The starting design is a nanobody that rests its CDR2 and CDR3 loops against a DUF4286 family protein from Sphingomonas. The structures and binding outcomes described here all come from computation, with no experiment to support them.

Target: MAKYQLLVVTNPVEGREDEYNDWYDNQHLADVIAMDGYTAAKRYTVTALMGDKPAGTYAAVYEMETEDPITAFESLGKAMDAGTMYISDAMDPVRLSVSLLTPIG

Starting nanobody: QVQLQESGGGLVQAGGSLRLSCAASGRTSSLDGMGWFRQAPGKEREFVAAVRWLLGSTYYADSVKGRFTISRDNAKNTVFLQMNSLKPEDTAVYYCAGSLLLFSIRGERYYPYWGKGTQVTVSS

A model of the two together, with the target as the first chain:
Amino acid sequence: MAKYQLLVVTNPVEGREDEYNDWYDNQHLADVIAMDGYTAAKRYTVTALMGDKPAGTYAAVYEMETEDPITAFESLGKAMDAGTMYISDAMDPVRLSVSLLTPIG
Amino acid sequence: QVQLQESGGGLVQAGGSLRLSCAASGRTSSLDGMGWFRQAPGKEREFVAAVRWLLGSTYYADSVKGRFTISRDNAKNTVFLQMNSLKPEDTAVYYCAGSLLLFSIRGERYYPYWGKGTQVTVSS
Repeated sequence: MAKYQLLVVTNPVEGREDEYNDWYDNQHLADVIAMDGYTAAKRYTVTALMGDKPAGTYAAVYEMETEDPITAFESLGKAMDAGTMYISDAMDPVRLSVSLLTPIG
Repeated sequence: QVQLQESGGGLVQAGGSLRLSCAASGRTSSLDGMGWFRQAPGKEREFVAAVRWLLGSTYYADSVKGRFTISRDNAKNTVFLQMNSLKPEDTAVYYCAGSLLLFSIRGERYYPYWGKGTQVTVSS
């Protein structure tokens, strides 16, 4: 199994930060880790030090073990569309970014 | 910073066909997908079809499966909606929508960019 990380940068909807963090910490991380190919997660706050502003002020890094990380990523959107993964309305749906990290070594 | 322009709408008889186009301009290199929504008078806007850039996956509302086909131009930031076997209930304003990160296909809240819409009218 190849190992990757998925870097997900998101924001709360203005005024709903507590609801967003509650959902993220108490439900969302576990829901993603339960999906095939995901093994662990950790959340971070983001402080921009130089360069272009990041897409958001919170980051989640998911550990992936899979032979097809692109399909594993797309399965999250499919689960949302099917109604089997809950996404809080307190998450900003447009100010976000997702990057696949592939180990160099 | 992405502009979307629909074309191809018009009047067509029931059972007929129509092809809509949507051209994206501006900062299009960051688009992750494009789709079509439609709104009939007095109704809420609804999802019709979408295509995601990453794997080229296509998605359709149940009401249009088998009749409509979404496609994209590989060299251009243009998507098409081929609408066959049109019914009067397909009458609506059709909107092109685009997203930089299309995490969820069906929710309009995930599409920050929208065209002005093009009218499709299907007469019996």

Numbering runs sequentially along each chain, not by an antibody scheme. In CDR2, Leu54 and Leu55 lie against a helical stretch of the target around Ile70 and Glu74. CDR3 reaches from the target's Phe73, Met80 and Asp81 across to a loop carrying Asp89, Met91, Pro93, Val94 and Leu96. Every substitution is in the nanobody, and each candidate is built from and compared with the running best.

The first candidate is L55V/L101W. Leu55 touches the target's Ile70 and Glu74, while Leu101, in CDR3, touches its Leu96 and Ser97. The pair is predicted to bind more weakly. No reliable pose emerges, so the shorter valine and the bulkier tryptophan cannot be judged separately.

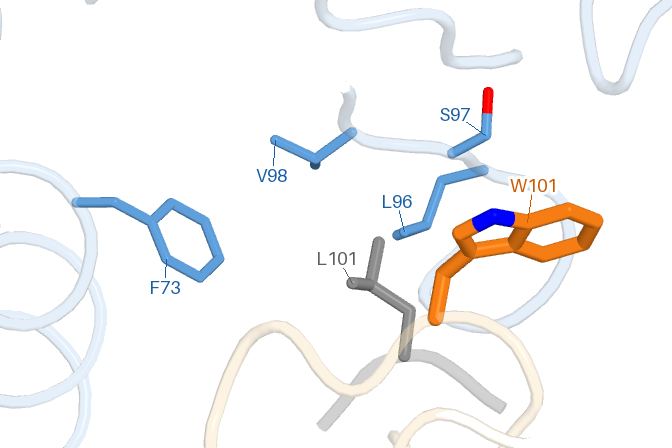
L101W near the target's Phe73, Leu96, Ser97 and Val98, with the old side chain gray, the new one orange and target residues blue. The close-ups each come from a single predicted structure, whose polar contacts are dashed; the discussion ignores those that don't recur across predictions.

S104P/G107R changes CDR3 at a serine that hydrogen-bonds to the target's Asp81 and a glycine with no lasting contact. Predicted affinity is higher, and this becomes the running best. Pro104 trades the hydrogen bond for contact with the target's Met80, Arg107 grazes its Asp89, and the nanobody's Leu54 slips off Glu74. Proline may stiffen the loop beside a hydrophobic partner, and arginine may suit the acidic surroundings, but either could be responsible.

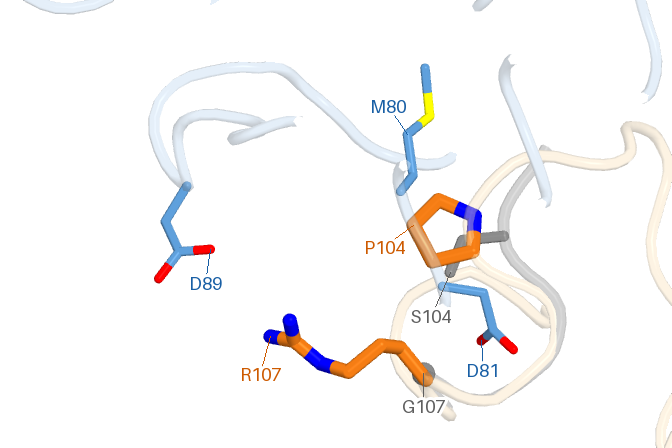
S104P and G107R with the target's Met80, Asp81 and Asp89.

Further along CDR3, Y110I/P112M replaces the residues resting on the target's Pro93 and Val94, respectively. This candidate is far inferior by the score and cannot be placed with confidence. Rings often sit well against such nonpolar surfaces, and giving up both may cost the loop its fit.

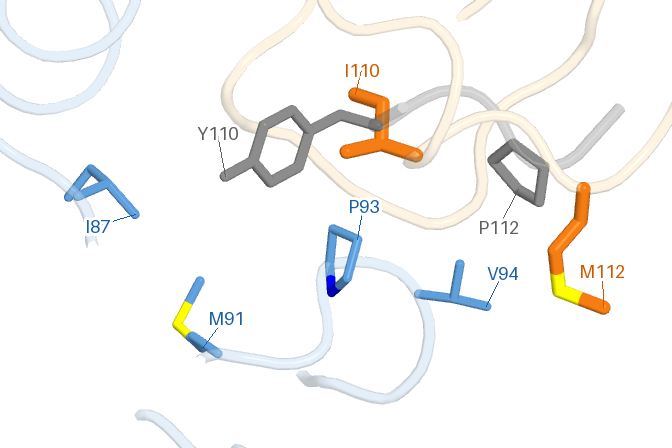
Y110I and P112M beside the target's Ile87, Met91, Pro93 and Val94.

In L54V/R109K, the outgoing leucine contacts the target's Ile70 and Phe73, and the outgoing CDR3 arginine forms a salt bridge with its Asp89 and lies against Pro93. Binding is predicted to be much worse, with no dependable pose. Both changes are conservative on paper, but valine has less reach, and lysine keeps the charge without arginine's flat, hydrogen-bonding guanidinium group.

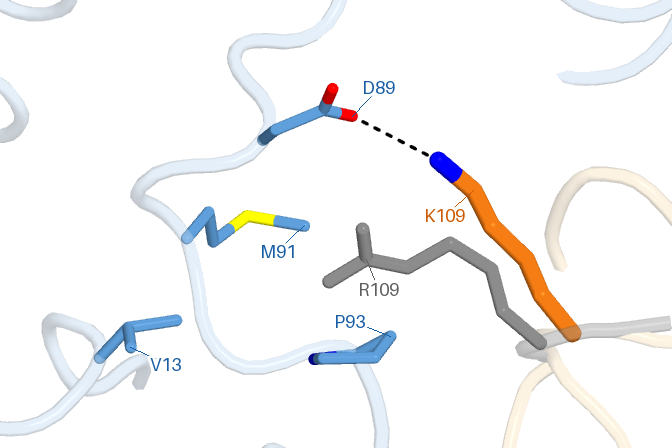
R109K near the target's Val13, Asp89, Met91 and Pro93.

L55S/R109K makes the same change at the arginine paired with the target's Asp89, and puts serine in place of the leucine on Ile70 and Glu74. Predicted affinity is far lower, and the pose is uncertain. The repeat casts suspicion on lysine, although both candidates carrying it also shrink a CDR2 leucine.

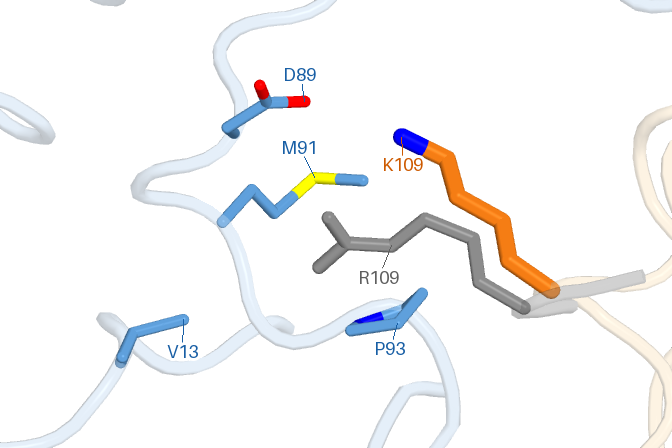
R109K in this candidate, with the target's Val13, Asp89, Met91 and Pro93.

F103H/Y110N alters CDR3 aromatics, Phe103 on the target's Met80 and Tyr110 on its Pro93. The result is predicted to bind worse. His103 contacts Gly77, Met80 and Asp81 and hydrogen-bonds to the aspartate, while Asn110 only brushes Pro93. The added polar bond probably fails to repay the loss of hydrophobic surface.

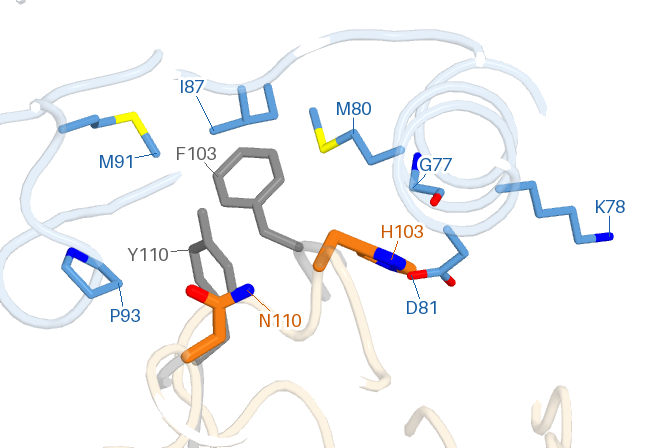
F103H and Y110N with target residues including Gly77, Met80, Asp81 and Pro93.

R52E/L54Y falls entirely in CDR2, where Arg52 currently forms a salt bridge with the target's Glu74 and Leu54 meets its Ile70 and Phe73. It is predicted to bind much more weakly, and no convincing pose is found. Putting a negative charge near Glu74 is a plausible cause, though the larger tyrosine may also crowd the helix.

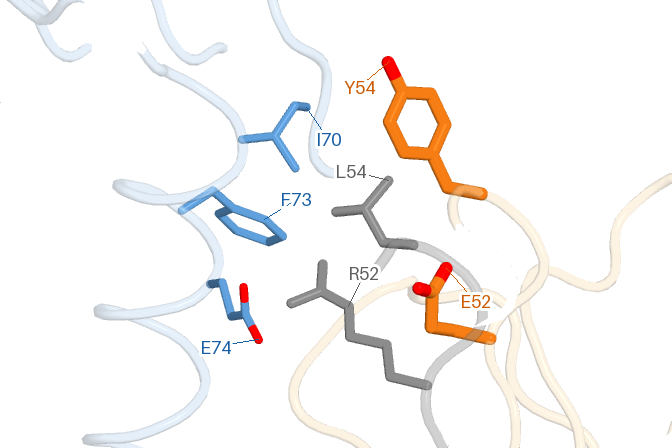
R52E and L54Y beside the target's Ile70, Phe73 and Glu74.

Back in CDR3, L102V/P104A changes a leucine with no consistent target contact and the proline on the target's Met80. By the score, it is inferior. Val102 also stays clear of the target, and Ala104 only skims Gly77, Met80 and Asp81, although the nanobody's Phe103 picks up Met91. This fits a useful role for the proline ring, without isolating it.

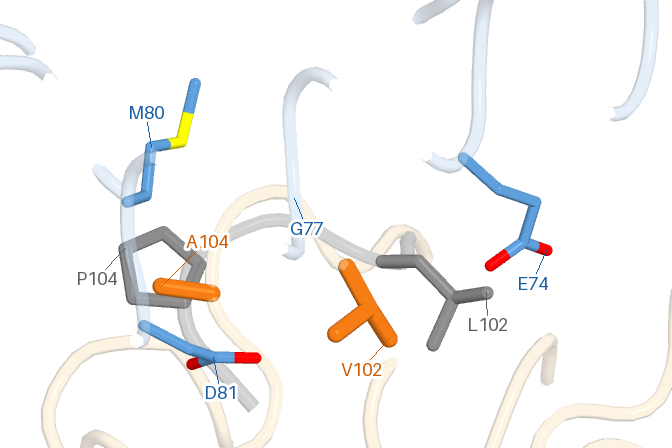
L102V and P104A near the target's Glu74, Gly77, Met80 and Asp81.

L101Y/R109L replaces the leucine now touching the target's Leu96 and Val98, along with the arginine on its Asp89 and Pro93. Predicted binding is far worse, and the complex has no trustworthy pose. Leucine cannot form a salt bridge, and tyrosine adds bulk at 101, so either change could be costly.

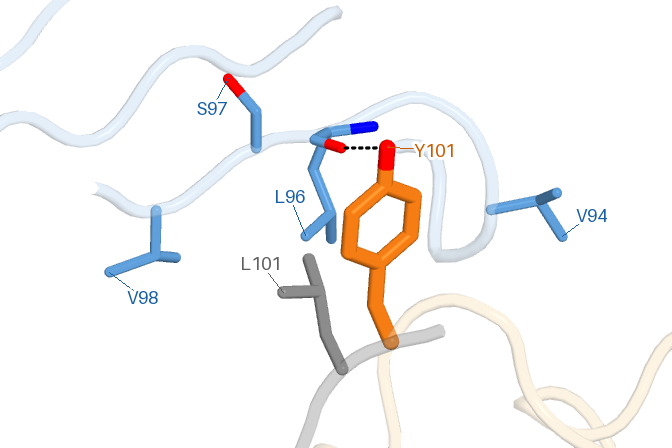
L101Y with the target's Val94, Leu96, Ser97 and Val98.

L55D/P112R puts charges at opposite ends of the interface, where Leu55 meets the target's Ile70 and Glu74 and Pro112 meets its Val94. Affinity is predicted to be much lower. With no reliable pose, the explanation rests on chemistry: both sites have nonpolar partners, and Asp55 could also be repelled by Glu74.

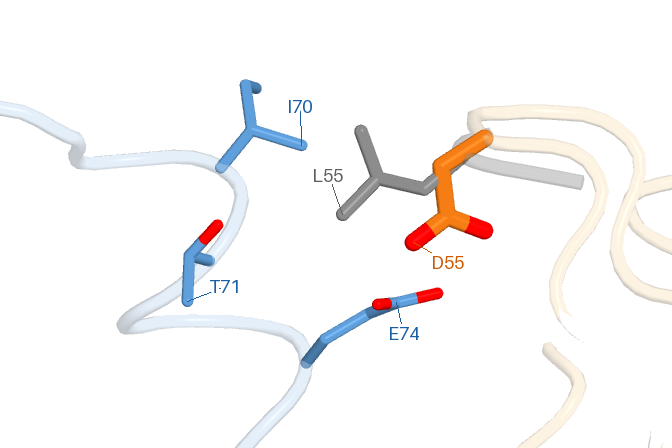
L55D, with the variant laid onto the earlier design's pose, beside the target's Ile70, Thr71 and Glu74.

S57N/L101W combines a change at a CDR2 serine that grazes the target's Glu74 with one at the leucine on its Leu96 and Val98. The candidate is predicted to bind more weakly. Asn57 lightly touches Glu74 and Lys78, and Trp101 keeps the leucine's partners. The larger ring finds nothing new, but the contacts do not explain the decline.

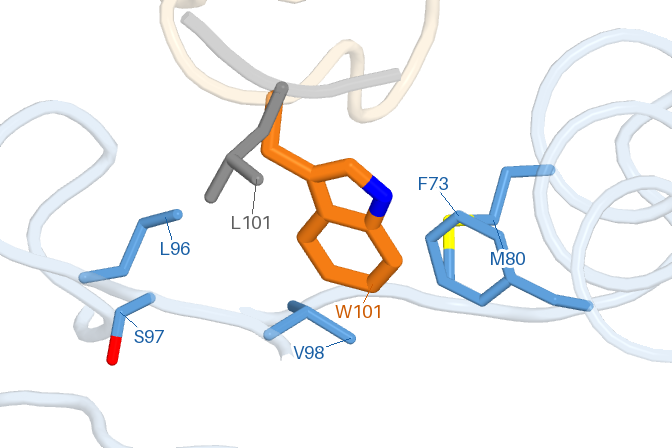
L101W near the target's Phe73, Met80, Leu96, Ser97 and Val98.

With Y59K/L101F, the residues replaced are a CDR2 tyrosine against the target's Lys78 and, again, the leucine on Leu96 and Val98. Predicted affinity is lower. Phe101 meets the same partners, Lys59 brings a positive charge close to Lys78, and the nanobody's Arg109 loses its salt bridge to Asp89. Repulsion between the lysines may contribute, as may the aromatic ring at 101.

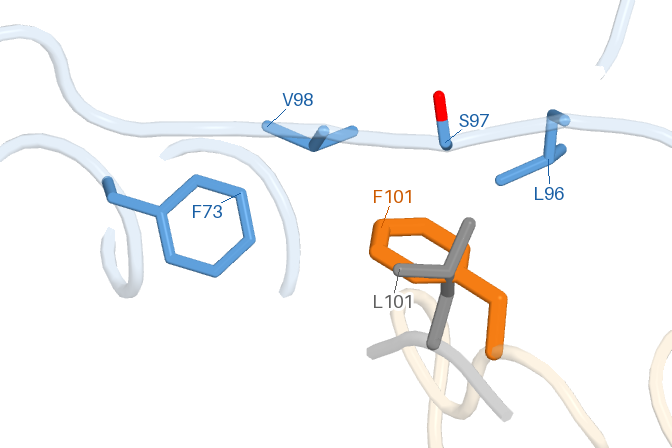
L101F beside the target's Phe73, Leu96, Ser97 and Val98.

F103W/I105Y enlarges the CDR3 residues that lie on the target's Met80 and Asp81, respectively. It is predicted to bind worse and gives no clear pose. There may be too little room along the helix for both larger rings.

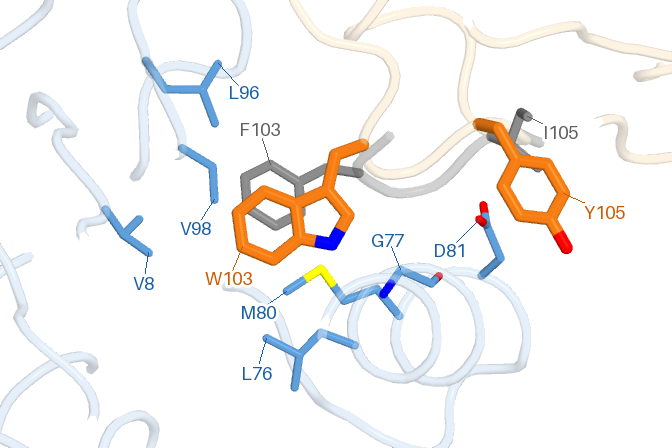
F103W and I105Y with target residues including Gly77, Met80, Asp81 and Leu96.

In S57R/Y110H, the serine skimming the target's Glu74 becomes arginine and the tyrosine on its Pro93 becomes histidine. This pair is far inferior by the score, with an unresolved pose. Arginine might attract Glu74 but could also meet the nearby Lys78. Histidine, like isoleucine and asparagine before it, offers Pro93 less surface than tyrosine.

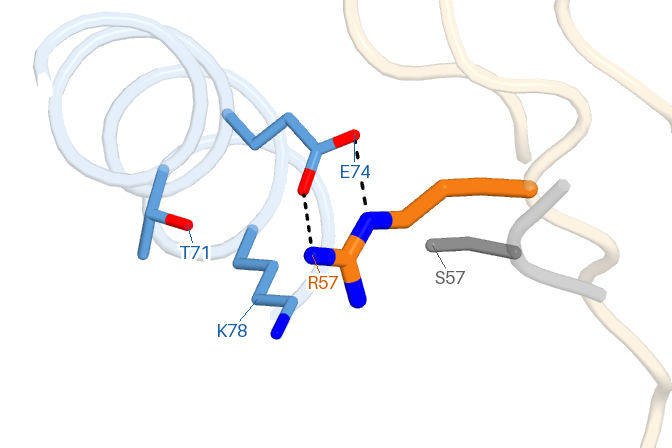
S57R near the target's Thr71, Glu74 and Lys78.

D32N/L102P/Y110W changes Asp32 in CDR1 and Leu102 in CDR3, neither in steady contact with the target, plus the tyrosine on its Pro93. The candidate is predicted to bind much more tightly and becomes the running best. Asn32 and Pro102 make no lasting contact either, but Trp110 spans the target's Ile87, Met91 and Pro93.

Elsewhere, the nanobody's Leu54 regains Glu74, Leu100 reaches Val94 and Pro104 reaches Ile87, while Leu101 leaves Val98 and Arg109 loses its salt bridge to Asp89. The broad indole covering a hydrophobic patch is an attractive explanation. However, proline may also shape the loop, and removing Asp32's charge could help against an acidic surface.

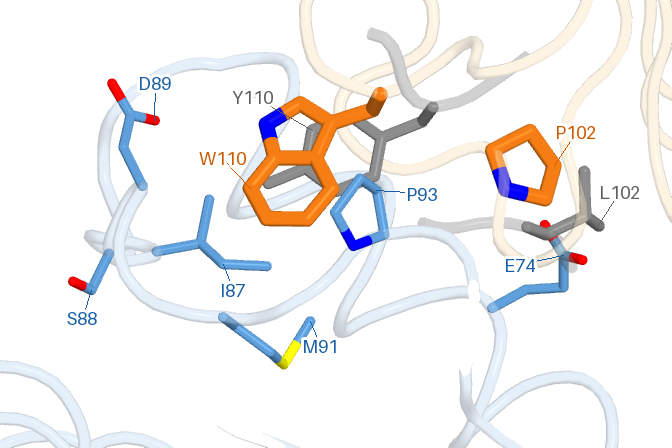
Y110W and L102P with target residues including Glu74, Ile87, Met91 and Pro93.

L101G/I105V trims the leucine on the target's Leu96 and the isoleucine that lies against its Asp81 and hydrogen-bonds to it through the backbone. Predicted affinity is higher, making this the running best. Gly101 hardly touches Leu96, and Val105 preserves the interactions with Asp81.

Around them, the nanobody's Arg52 gains a hydrogen bond to the backbone of Gly77, Pro102 meets Phe73, and Phe103 leaves Phe73 and Gly77 and picks up Ile87. Leu54 loses Glu74 again. Removing the side chain at 101 may let CDR3 settle into a better fit, though valine could share the credit.

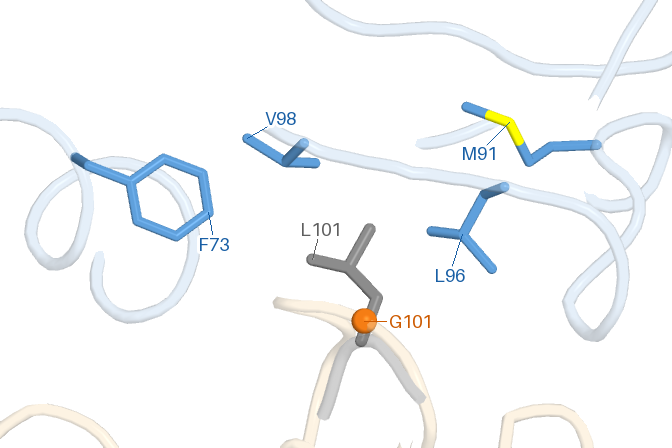
L101G near the target's Phe73, Met91, Leu96 and Val98.

G101F/R107H replaces the glycine grazing the target's Leu96 and the arginine that by now forms a salt bridge with its Asp89. Binding is predicted to be much weaker. Phe101 contacts Leu96 and Val98, while His107 has no stable partner. The nanobody's Phe103 returns to Gly77 and loses Ile87 and Pro93, and Arg52 loses its hydrogen bond to Gly77. Leu54 regains Glu74 and Arg109 recovers its salt bridge to Asp89, evidently without making up the difference. Bulk at 101 may displace Phe103, and losing Arg107 may add to the cost.

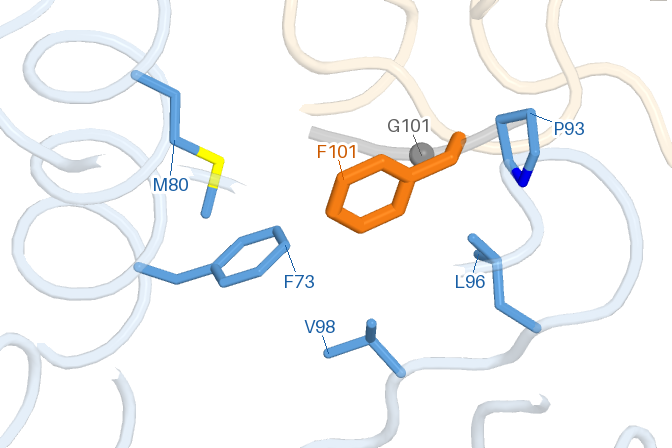
G101F with the target's Phe73, Met80, Pro93, Leu96 and Val98.

The best design overall is the L101G/I105V candidate, which carries D32N/L101G/L102P/S104P/I105V/G107R/Y110W relative to the start. It is predicted to bind far more tightly than the starting nanobody, and its interface is modelled with confidence.

Final nanobody: QVQLQESGGGLVQAGGSLRLSCAASGRTSSLNGMGWFRQAPGKEREFVAAVRWLLGSTYYADSVKGRFTISRDNAKNTVFLQMNSLKPEDTAVYYCAGSLGPFPVRRERWYPYWGKGTQVTVSS

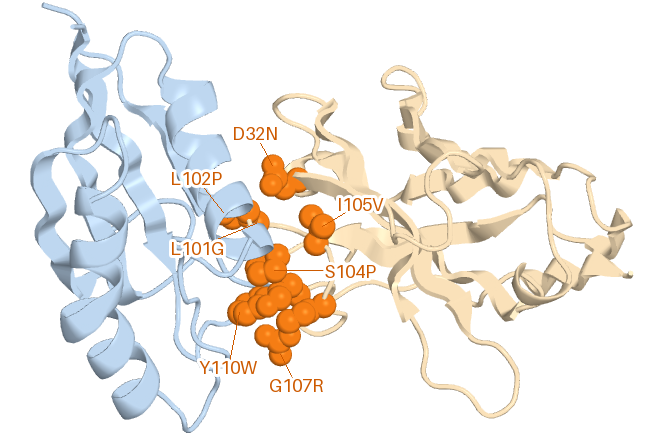
The whole final complex, with the target pale blue, the nanobody pale orange and side chains that differ from the start shown as orange spheres.

Against this target, the predictions favor hydrophobic coverage of the loop from Ile87 to Leu96. The nanobody's Trp110 spreads over Ile87 through Asp89, Met91 and Pro93, Phe103 meets Ile87, Met91, Pro93 and Leu96, and Leu100 and Pro112 rest on Val94. On the target's helical stretch, they favor Leu54 and Leu55 around Ile70, Pro102 on Phe73 and Pro104 on Met80. A compact CDR3, with glycine at 101 and valine at 105, appears to suit this arrangement.

The favored polar contacts come largely from the nanobody's arginines. Arg52 pairs with the target's Asp81 and bonds to the backbone of Gly77, Arg107 pairs with Asp89, and Arg109 bonds to the backbone of Asp89 and Met91. The backbone of Val105 also hydrogen-bonds to Asp81.

Because substitutions always came in groups, the cautions are inferences. The predictions argue against aromatic bulk at nanobody position 101, smaller side chains at 110, and replacing the CDR2 leucines, Pro112 or the interface arginines. They also disfavor placing acids near the target's Glu74 or positive charge beside its Lys78.